Scientist: The target is a DUF2283 domain-containing protein from Corynebacterium aquilae, possibly just one domain of it.

Target sequence: MSFHVTQNTELDVAYIQLNSNPIAQSREIGQTLIVDVDKFDQAVGVELLSLSHIPLPEDIEKLAHVNKNDVAQLKMGLQTIQRSSVSSGSPTNRSRVDATTQTPTLDPC

Starting nanobody: QVQLVESGGGLVQAGGSLRLSCAASGSTDGILARGWYRQAPGKQRELVAAILSNGRLYYADSVKGRFTLSRDNAKNTVYLQMNSLKPEDTAVYYCNVLQSREYWGQGTQVTVSS

Backbone model:
């Protein structure tokens, strides 16, 4: 299992793991978005350091190649985090989402 | 895949100070946050302080102004300076790393005598 979402609302952060490839480097935009990439420059995970501004999938694709099989999971992960951050809004809440549990598939962007 | 080595706990009189250290090794890329939790007997583990990869700091209300979290990125180490310690601060303190998964140290005992 390679896809999952980790969220810590108390710290206002989240991580979307897209696959299990080793991280070779990280790329950042601003203070709140980091994309971890493997040695082939393909996205492995997305670090969100503020849940008040959830990036669009396109913002992440500007930083790294997202494997075709991971694009739908990226979109789902971002939406899951967005829904949790709107309903929670508090750093006192924590959640962890394992993507192997069925969640409704959202339309591509 | 992240290994954490904690140090610095012990016994101290109320009003005293301790400094905890947590060195991280292994696969340390992609760390979102690192910090400290504590657990007193019979209580749930609580977040004490954390620093995000972008440098933003969090402190629990009960420790603000008394505890200071800092980091040395060259050594992959975070420090918790604990000043003006109170008996209520008595707990096992756990180093924590939030990456794609959470990693925990084994804990270090802090005991504050009145």
């Amino acid at each position: 299992m390679s896809f999952h979402v980790t969220q810590n609302t108390e710290l206002d952060v989240a991580y979307i793991q897209l696959n299990s490839n080793p991280i070779a480097q990280s790329r950042e935009i601003g203070q709140t978005l980091i994309v971890d990439v493997d040695k082939f420059d393909q996205a492995v995970g997305v670090e969100l350091l503020s849940l008040s501004h959830i990036p669009l999938p396109e913002d992440i694709e500007k930083l790294a190649h997202v494997n075709k099989n991971d694009v739908a999971q990226l979109k789902m992960g971002l939406q899951t985090i967005q829904r949790s951050s709107v309903s929670s809004g508090s750093p006192t809440n924590r959640s962890r989402v394992d993507a192997t549990t069925q969640t409704p598939t959202l339309d591509p962007c | 895949q992240v290994q954490l080595v904690e140090s610095g706990g012990g016994l101290v009189q109320a009003g005293g100070s301790l400094r905890l250290s947590c060195a991280a090794s292994g696969s340390t890329d992609g760390i979102l946050a690192r910090g400290w939790y504590r657990q007193a007997p019979g209580k749930q583990r609580e977040l004490v302080a954390a620093i995000l990869s972008n440098g933003r700091l969090y402190y629990a209300d009960s420790v603000k102004g008394r505890f200071t979290l800092s980091r040395d990125n060259a050594k992959n180490t975070v420090y918790l300076q604990m000043n003006s310690l109170k008996p209520e601060d008595t707990a096992v303190y756990y180093c924590n790393v939030l990456q794609s998964r959470e990693y925990w140290g084994q804990g270090t005992q802090v005991t504050v005598s009145s």

Where is the site?

Colleague: It spans several target strands, including Thr6, Val13, Tyr15 and Glu47, and loop residues such as Leu11, Ile23 and Gln31. Numbering is sequential along each chain, not by antibody convention. All structures and outcomes here are computational estimates, not measurements.

Scientist: Take the starting nanobody as the reference. What about serine in place of its Gly30 in CDR1, with tyrosine in place of Asn54 in CDR2?

Colleague: Gly30 grazes the target's Ile23, Asp36 and Glu47, while Asn54 hydrogen-bonds to the target's Gln31 backbone and rests on Leu49. The modelled interface deteriorates. Serine bonds to both acids and tyrosine to the target's Glu28, but these apparently cannot offset losing the backbone bond and binder Asp29's contact with Ile23.

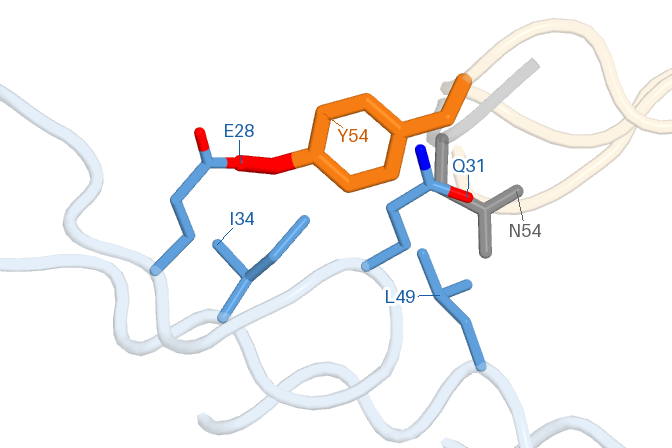
Tyrosine (orange) in place of Asn54 (gray), with the target's Glu28, Gln31, Ile34 and Leu49 in blue. These views use one predicted model apiece and draw its polar contacts as dashes; the text counts only contacts that most of the models share.

Scientist: And that tyrosine with glutamine in place of Ser100, in CDR3?

Colleague: Ser100 bonds through its backbone to the target's His4 and Thr6 and lies against Tyr15. Again the modelled interface deteriorates. Glutamine reaches the target's Gln17 but drops the His4 bond, and tyrosine again gives up the Gln31 backbone bond. Either loss could matter.

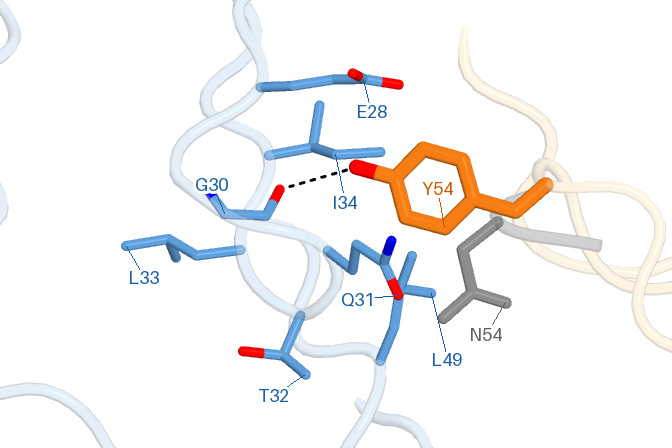
Tyrosine in place of Asn54, with the target's Glu28, Gly30, Gln31 and Leu49.

Scientist: What about glutamate in place of the binder's Gly30 and aspartate in place of Glu102, in CDR3?

Colleague: The glycine lies near the target's acidic pair, and Glu102 has no lasting contact. This mutant's modelled interface deteriorates. Glutamate bonds to the target's Ser26 but brings negative charge beside Asp36 and Glu47, a likely source of repulsion. Binder Leu32 also loses the target's Val13 and Ala14.

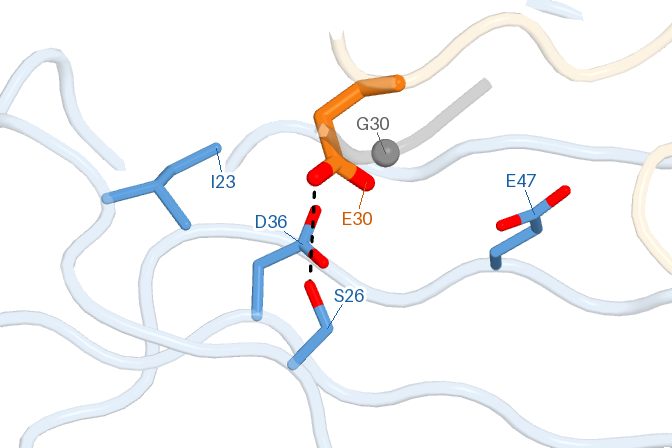
Glutamate in place of Gly30, with the target's Ile23, Ser26, Asp36 and Glu47.

Scientist: Suppose we put glutamine in place of Arg56, in CDR2, and tyrosine in place of Leu98, in CDR3?

Colleague: Arg56 bonds to the target backbone at Leu11 and Leu49, and Leu98 sits against Thr6. The modelled interface deteriorates. Glutamine only brushes Leu49. Tyrosine bonds to the target's Thr6 and Gln7, but the nanobody shifts and its Leu32 leaves Val13 and Ala14, perhaps costing more than those bonds return.

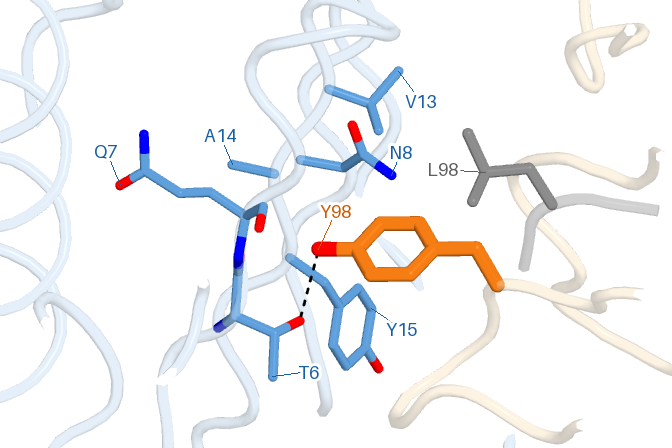
Tyrosine in place of Leu98, with the target's Thr6, Gln7 and Val13.

Scientist: How about histidine in place of Leu98, with tyrosine in place of Ser53 in CDR2?

Colleague: Leu98 covers the target's Thr6, while Ser53 skims Ile34, Glu47 and Leu49. The pair makes the modelled interface deteriorate. Tyrosine meets the target's Glu28 and Ile34, and histidine bonds to Thr6, but binder Ser100 loses its backbone bond there, possibly a poor exchange.

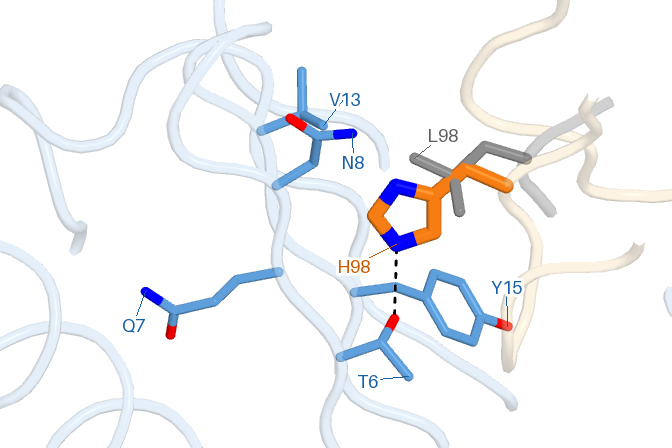
Histidine in place of Leu98, with the target's Thr6, Gln7 and Asn8.

Scientist: What happens in CDR1 with lysine in place of Gly30 and arginine in place of Leu32?

Colleague: The glycine makes only glancing contacts, whereas Leu32 nestles against the target's Val13, Ala14, Glu47 and Leu49. The modelled interface deteriorates. Lysine bonds to the target's Ser26 and arginine forms salt bridges with Asp36 and Glu47, but the pose moves and binder Asn54 loses its Gln31 bond. Charge pairing seems a poor replacement for hydrophobic packing here.

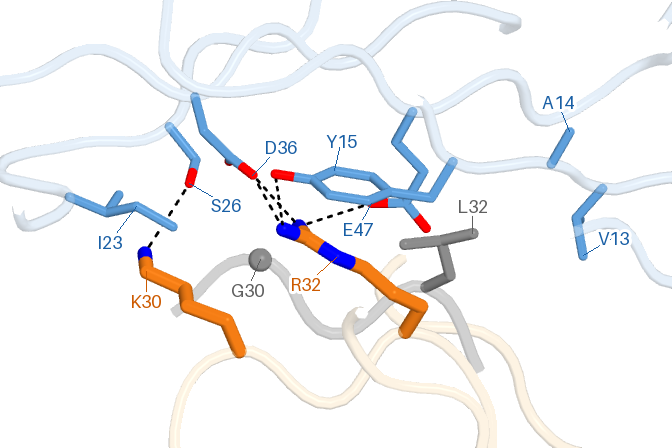
Arginine in place of Leu32 and lysine in place of Gly30, with the target's Tyr15, Ser26, Asp36 and Glu47.

Scientist: And serine in place of Leu52, in CDR2, with asparagine in place of Leu98?

Colleague: These leucines touch the target's Val13 and Thr6, respectively. The modelled interface deteriorates sharply, and no reliable binding arrangement emerges. Small polar side chains plausibly remove needed nonpolar surface, though neither substitution can be singled out.

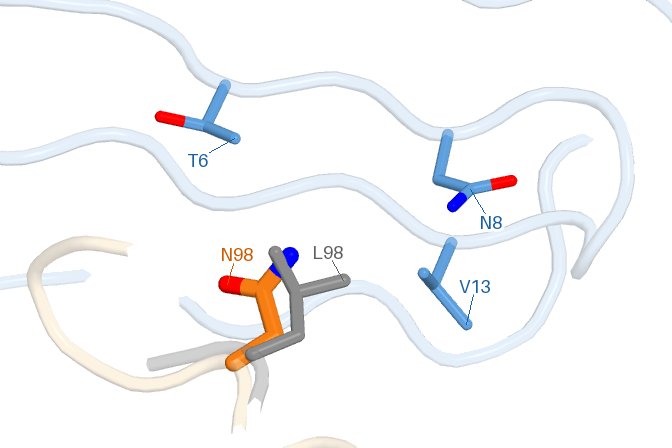
Asparagine in place of Leu98, overlaid on the reference pose, with the target's Thr6, Asn8 and Val13.

Scientist: In CDR3, what of arginine in place of Ser100 and leucine in place of Arg101?

Colleague: Ser100 bonds to the target's His4 and Thr6, and Arg101 hardly reaches His4. The modelled interface is essentially unchanged, so the reference stays. The new arginine loses the His4 bond but reaches the target's Gln17, Asn21 and Ile23, while leucine settles against His4. Gains and losses may cancel.

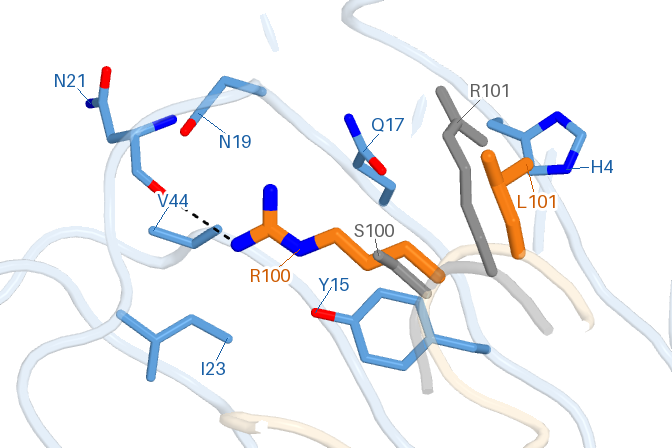
Arginine in place of Ser100 and leucine in place of Arg101, with the target's His4, Gln17, Asn21 and Ile23.

Scientist: What about tryptophan in place of Asn54 and valine in place of Arg56?

Colleague: Both CDR2 residues bond to the target backbone, Asn54 at Gln31 and Arg56 at Leu11 and Leu49. The modelled interface deteriorates greatly, with no dependable pose. Removing both sets of bonds may leave this loop unanchored.

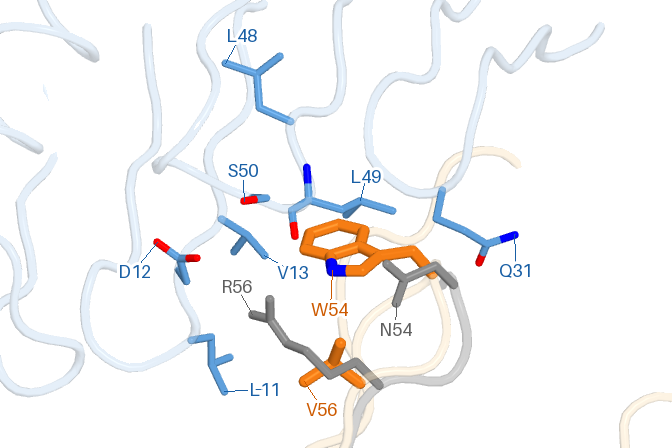
Tryptophan in place of Asn54 and valine in place of Arg56, overlaid on the reference pose, with the target's Leu11, Gln31 and Leu49.

Scientist: And the same valine with methionine in place of Asn54?

Colleague: The same backbone bonds are at stake. Once more the modelled interface deteriorates severely and the placement is uncertain. Methionine is slimmer and more flexible, so tryptophan's bulk alone probably does not explain the previous result.

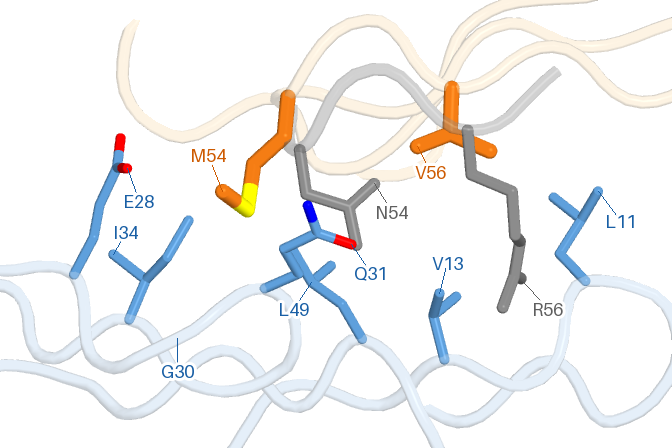
Methionine in place of Asn54 and valine in place of Arg56, with the target's Leu11, Gln31 and Leu49.

Scientist: What about phenylalanine in place of Asn54, with glutamate in place of Asp29 in CDR1?

Colleague: Asn54 holds the target's Gln31 backbone, and Asp29 leans on Ile23. The modelled interface deteriorates. Glutamate keeps that contact, and the ring lies against the target's Glu28, Gln31, Ile34 and Leu49. It cannot make asparagine's hydrogen bond, which looks the likelier cause.

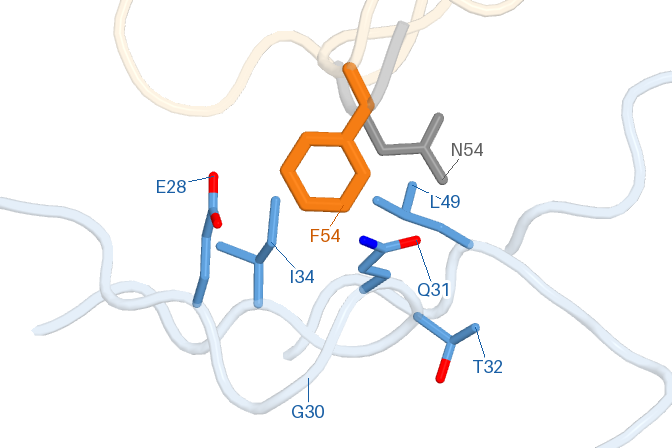
Phenylalanine in place of Asn54, with the target's Glu28, Gln31, Ile34 and Leu49.

Scientist: And phenylalanine in place of Tyr58, in CDR2, with aspartate in place of Leu98?

Colleague: Tyr58 bonds to the target's Glu10 and covers Leu11, and Leu98 contacts Thr6. There is a large deterioration in the modelled interface, leaving no trustworthy pose. Burying aspartate's charge could be costly, and the missing hydroxyl may contribute.

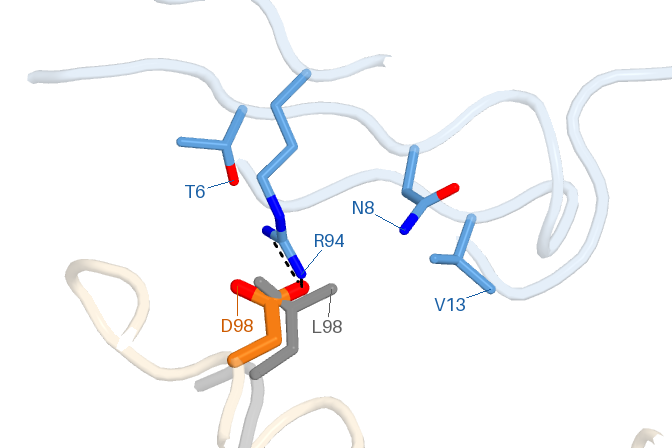
Aspartate in place of Leu98, with the target's Thr6, Asn8 and Val13.

Scientist: What if there is tyrosine in place of both Arg56 and Arg101?

Colleague: Arg56 bonds to the target backbone at Leu11 and Leu49, while Arg101 grazes His4. The modelled interface improves, and this mutant becomes the reference. Tyr101 packs against His4, and Tyr56 lightly touches the target's Gln31 and Val97. The pose shifts, binder Leu57 gains a backbone bond with Val97, and binder Lys64 meets the target's Ser95. These contacts may outweigh Arg56's lost bonds, but neither tyrosine can be credited alone.

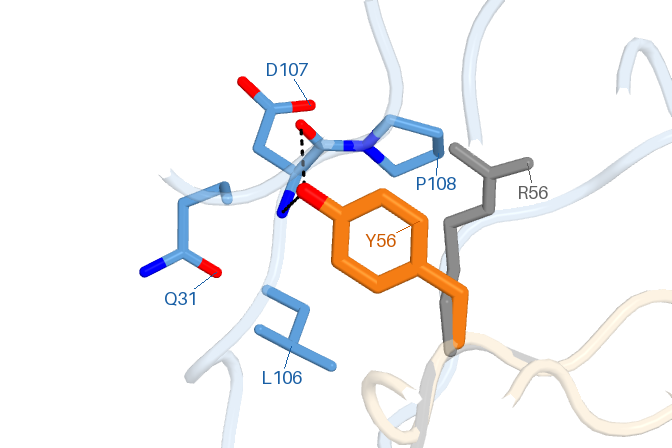
Tyrosine in place of Arg56, with the earlier binder overlaid on the new pose and the target's Gln31, Leu106, Asp107 and Pro108.

Scientist: From there, what about arginine in place of Leu32 and threonine in place of Asn54?

Colleague: Leu32 fits against the target's Val13, Ala14, Tyr15, Glu47 and Leu49, and Asn54 still bonds to Gln31. The modelled interface deteriorates markedly, with no convincing pose. Charge on a largely hydrophobic patch and a shorter reach toward Gln31 could both hurt.

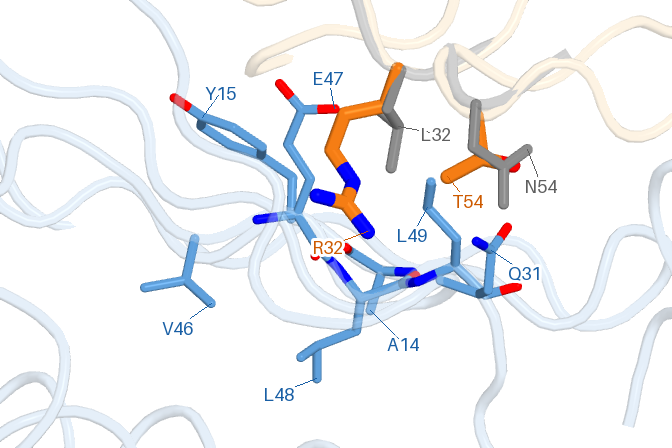
Arginine in place of Leu32 and threonine in place of Asn54, overlaid on the reference pose, with the target's Tyr15, Gln31, Glu47 and Leu49.

Scientist: And proline in place of Asp29, with alanine in place of Ser100?

Colleague: Asp29 rests on the target's Ile23. Ser100 makes its backbone bonds, touches the target's Tyr15 and now also bonds to Gln17. The modelled interface improves, so both substitutions join the reference. Proline stays on Ile23, and alanine keeps the backbone bonds and packing but loses the Gln17 bond. The contacts do not explain the gain, though proline may stiffen CDR1 and suit isoleucine better than an acid does.

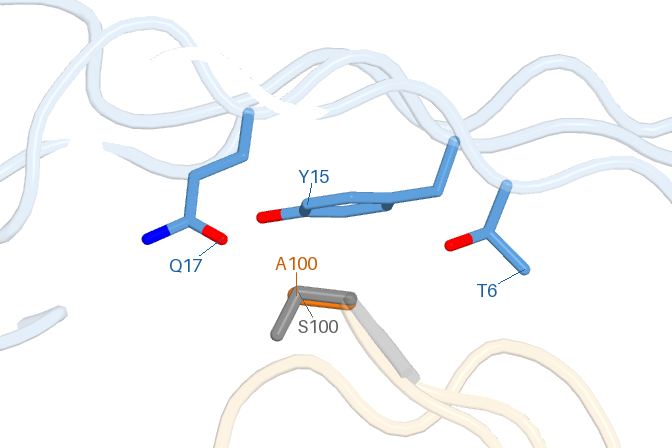
Alanine in place of Ser100, with the target's Thr6, Tyr15 and Gln17.

Scientist: What about arginine in place of the binder's Gly30 and phenylalanine in place of Leu52?

Colleague: The glycine skims the target's Tyr15, Ile23, Asp36 and Glu47, and Leu52 touches Val13. Here the modelled interface deteriorates. Arginine forms salt bridges with both acids, and phenylalanine adds the target's Leu11 and Arg96. But the pose shifts, binder Pro29 leaves Ile23, and binder Leu32 leaves Val13 and Ala14. Extra bulk may displace CDR1.

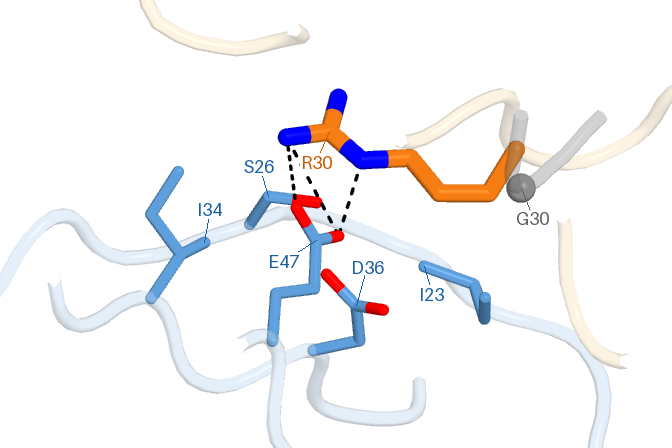
Arginine in place of Gly30, with the earlier binder overlaid on the new pose and the target's Ile23, Asp36 and Glu47.

Scientist: And serine in place of that glycine, with lysine in place of Tyr58?

Colleague: The glycine has the same faint contacts, and Tyr58 now just packs against the target's Leu11. The modelled interface deteriorates. Serine bonds to the target's Asp36 and lysine to the Leu11 backbone, yet the nanobody moves and its Tyr56 loses a hydrogen bond and packing it has with Gln31 in this reference. That loss may outweigh the additions.

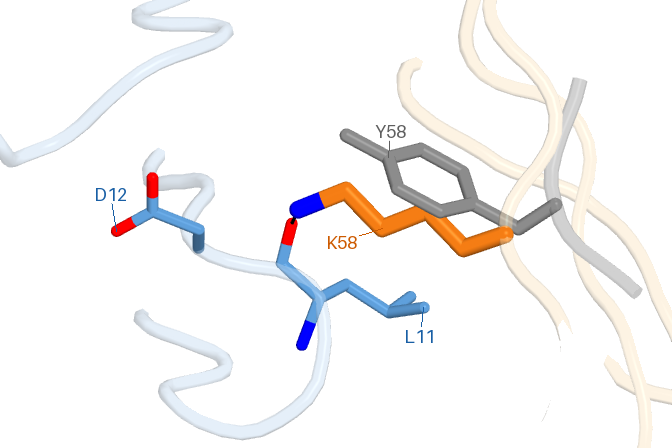
Lysine in place of Tyr58, with the target's Leu11 and Asp12.

Scientist: What about serine in place of Asn54 and glutamate in place of Tyr58?

Colleague: Asn54 contacts the target's Gln31 and Leu49, and Tyr58 covers Leu11. The modelled interface deteriorates substantially. Glutamate still touches Leu11, but serine scarcely reaches Leu49, and both it and binder Tyr56 lack bonds to Gln31. Releasing that target loop is a plausible cause.

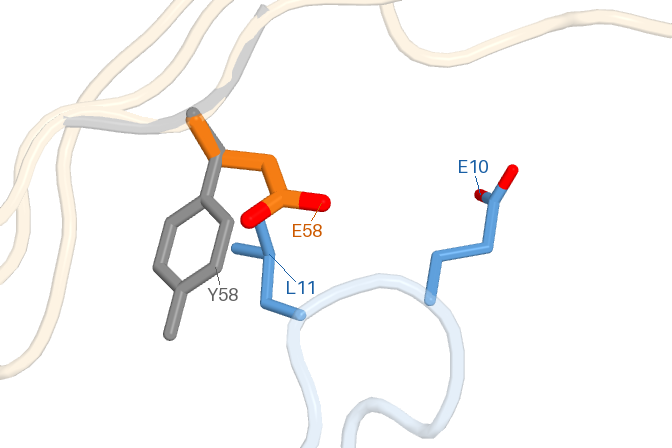
Glutamate in place of Tyr58, with the earlier binder overlaid on the new pose and the target's Glu10 and Leu11.

Scientist: Which design is best overall?

Colleague: The one carrying Pro29, Tyr56, Ala100 and Tyr101. Its modelled interface is confidently predicted and improves greatly on the start.

Final sequence: QVQLVESGGGLVQAGGSLRLSCAASGSTPGILARGWYRQAPGKQRELVAAILSNGYLYYADSVKGRFTLSRDNAKNTVYLQMNSLKPEDTAVYYCNVLQAYEYWGQGTQVTVSS

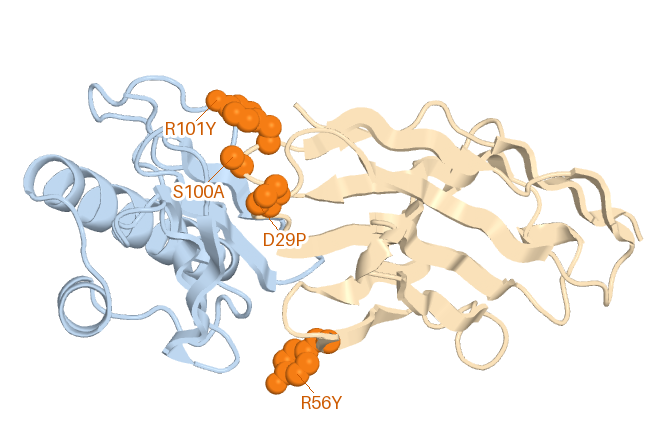
The final complex, with the target pale blue, the binder pale orange and side chains that differ from the start as orange spheres.

Scientist: So what does this target want from a binder?

Colleague: The predictions favor hydrophobic cover: binder Leu32 and Leu52 around the target's Val13, binder Leu47, Ala50 and Tyr58 on Leu11, Leu98 on Thr6, and Pro29 on Ile23. They favor Asn54 and Tyr56 hydrogen-bonding to the target's Gln31, and Ser53 and framework Tyr37 bonding to the target's Glu47 and Asn8. In CDR3, a small residue at 100 keeps backbone bonds to the target's His4 and Thr6, with an aromatic ring at 101 against His4.

Because substitutions come in pairs, individual effects remain inferences. Still, the predictions favor keeping glycine at binder position 30 and asparagine at 54, and avoiding charge at 32 and 58 or polar replacements at 98. New salt bridges with the target's Asp36 and Glu47 appear not to pay when they cost existing packing.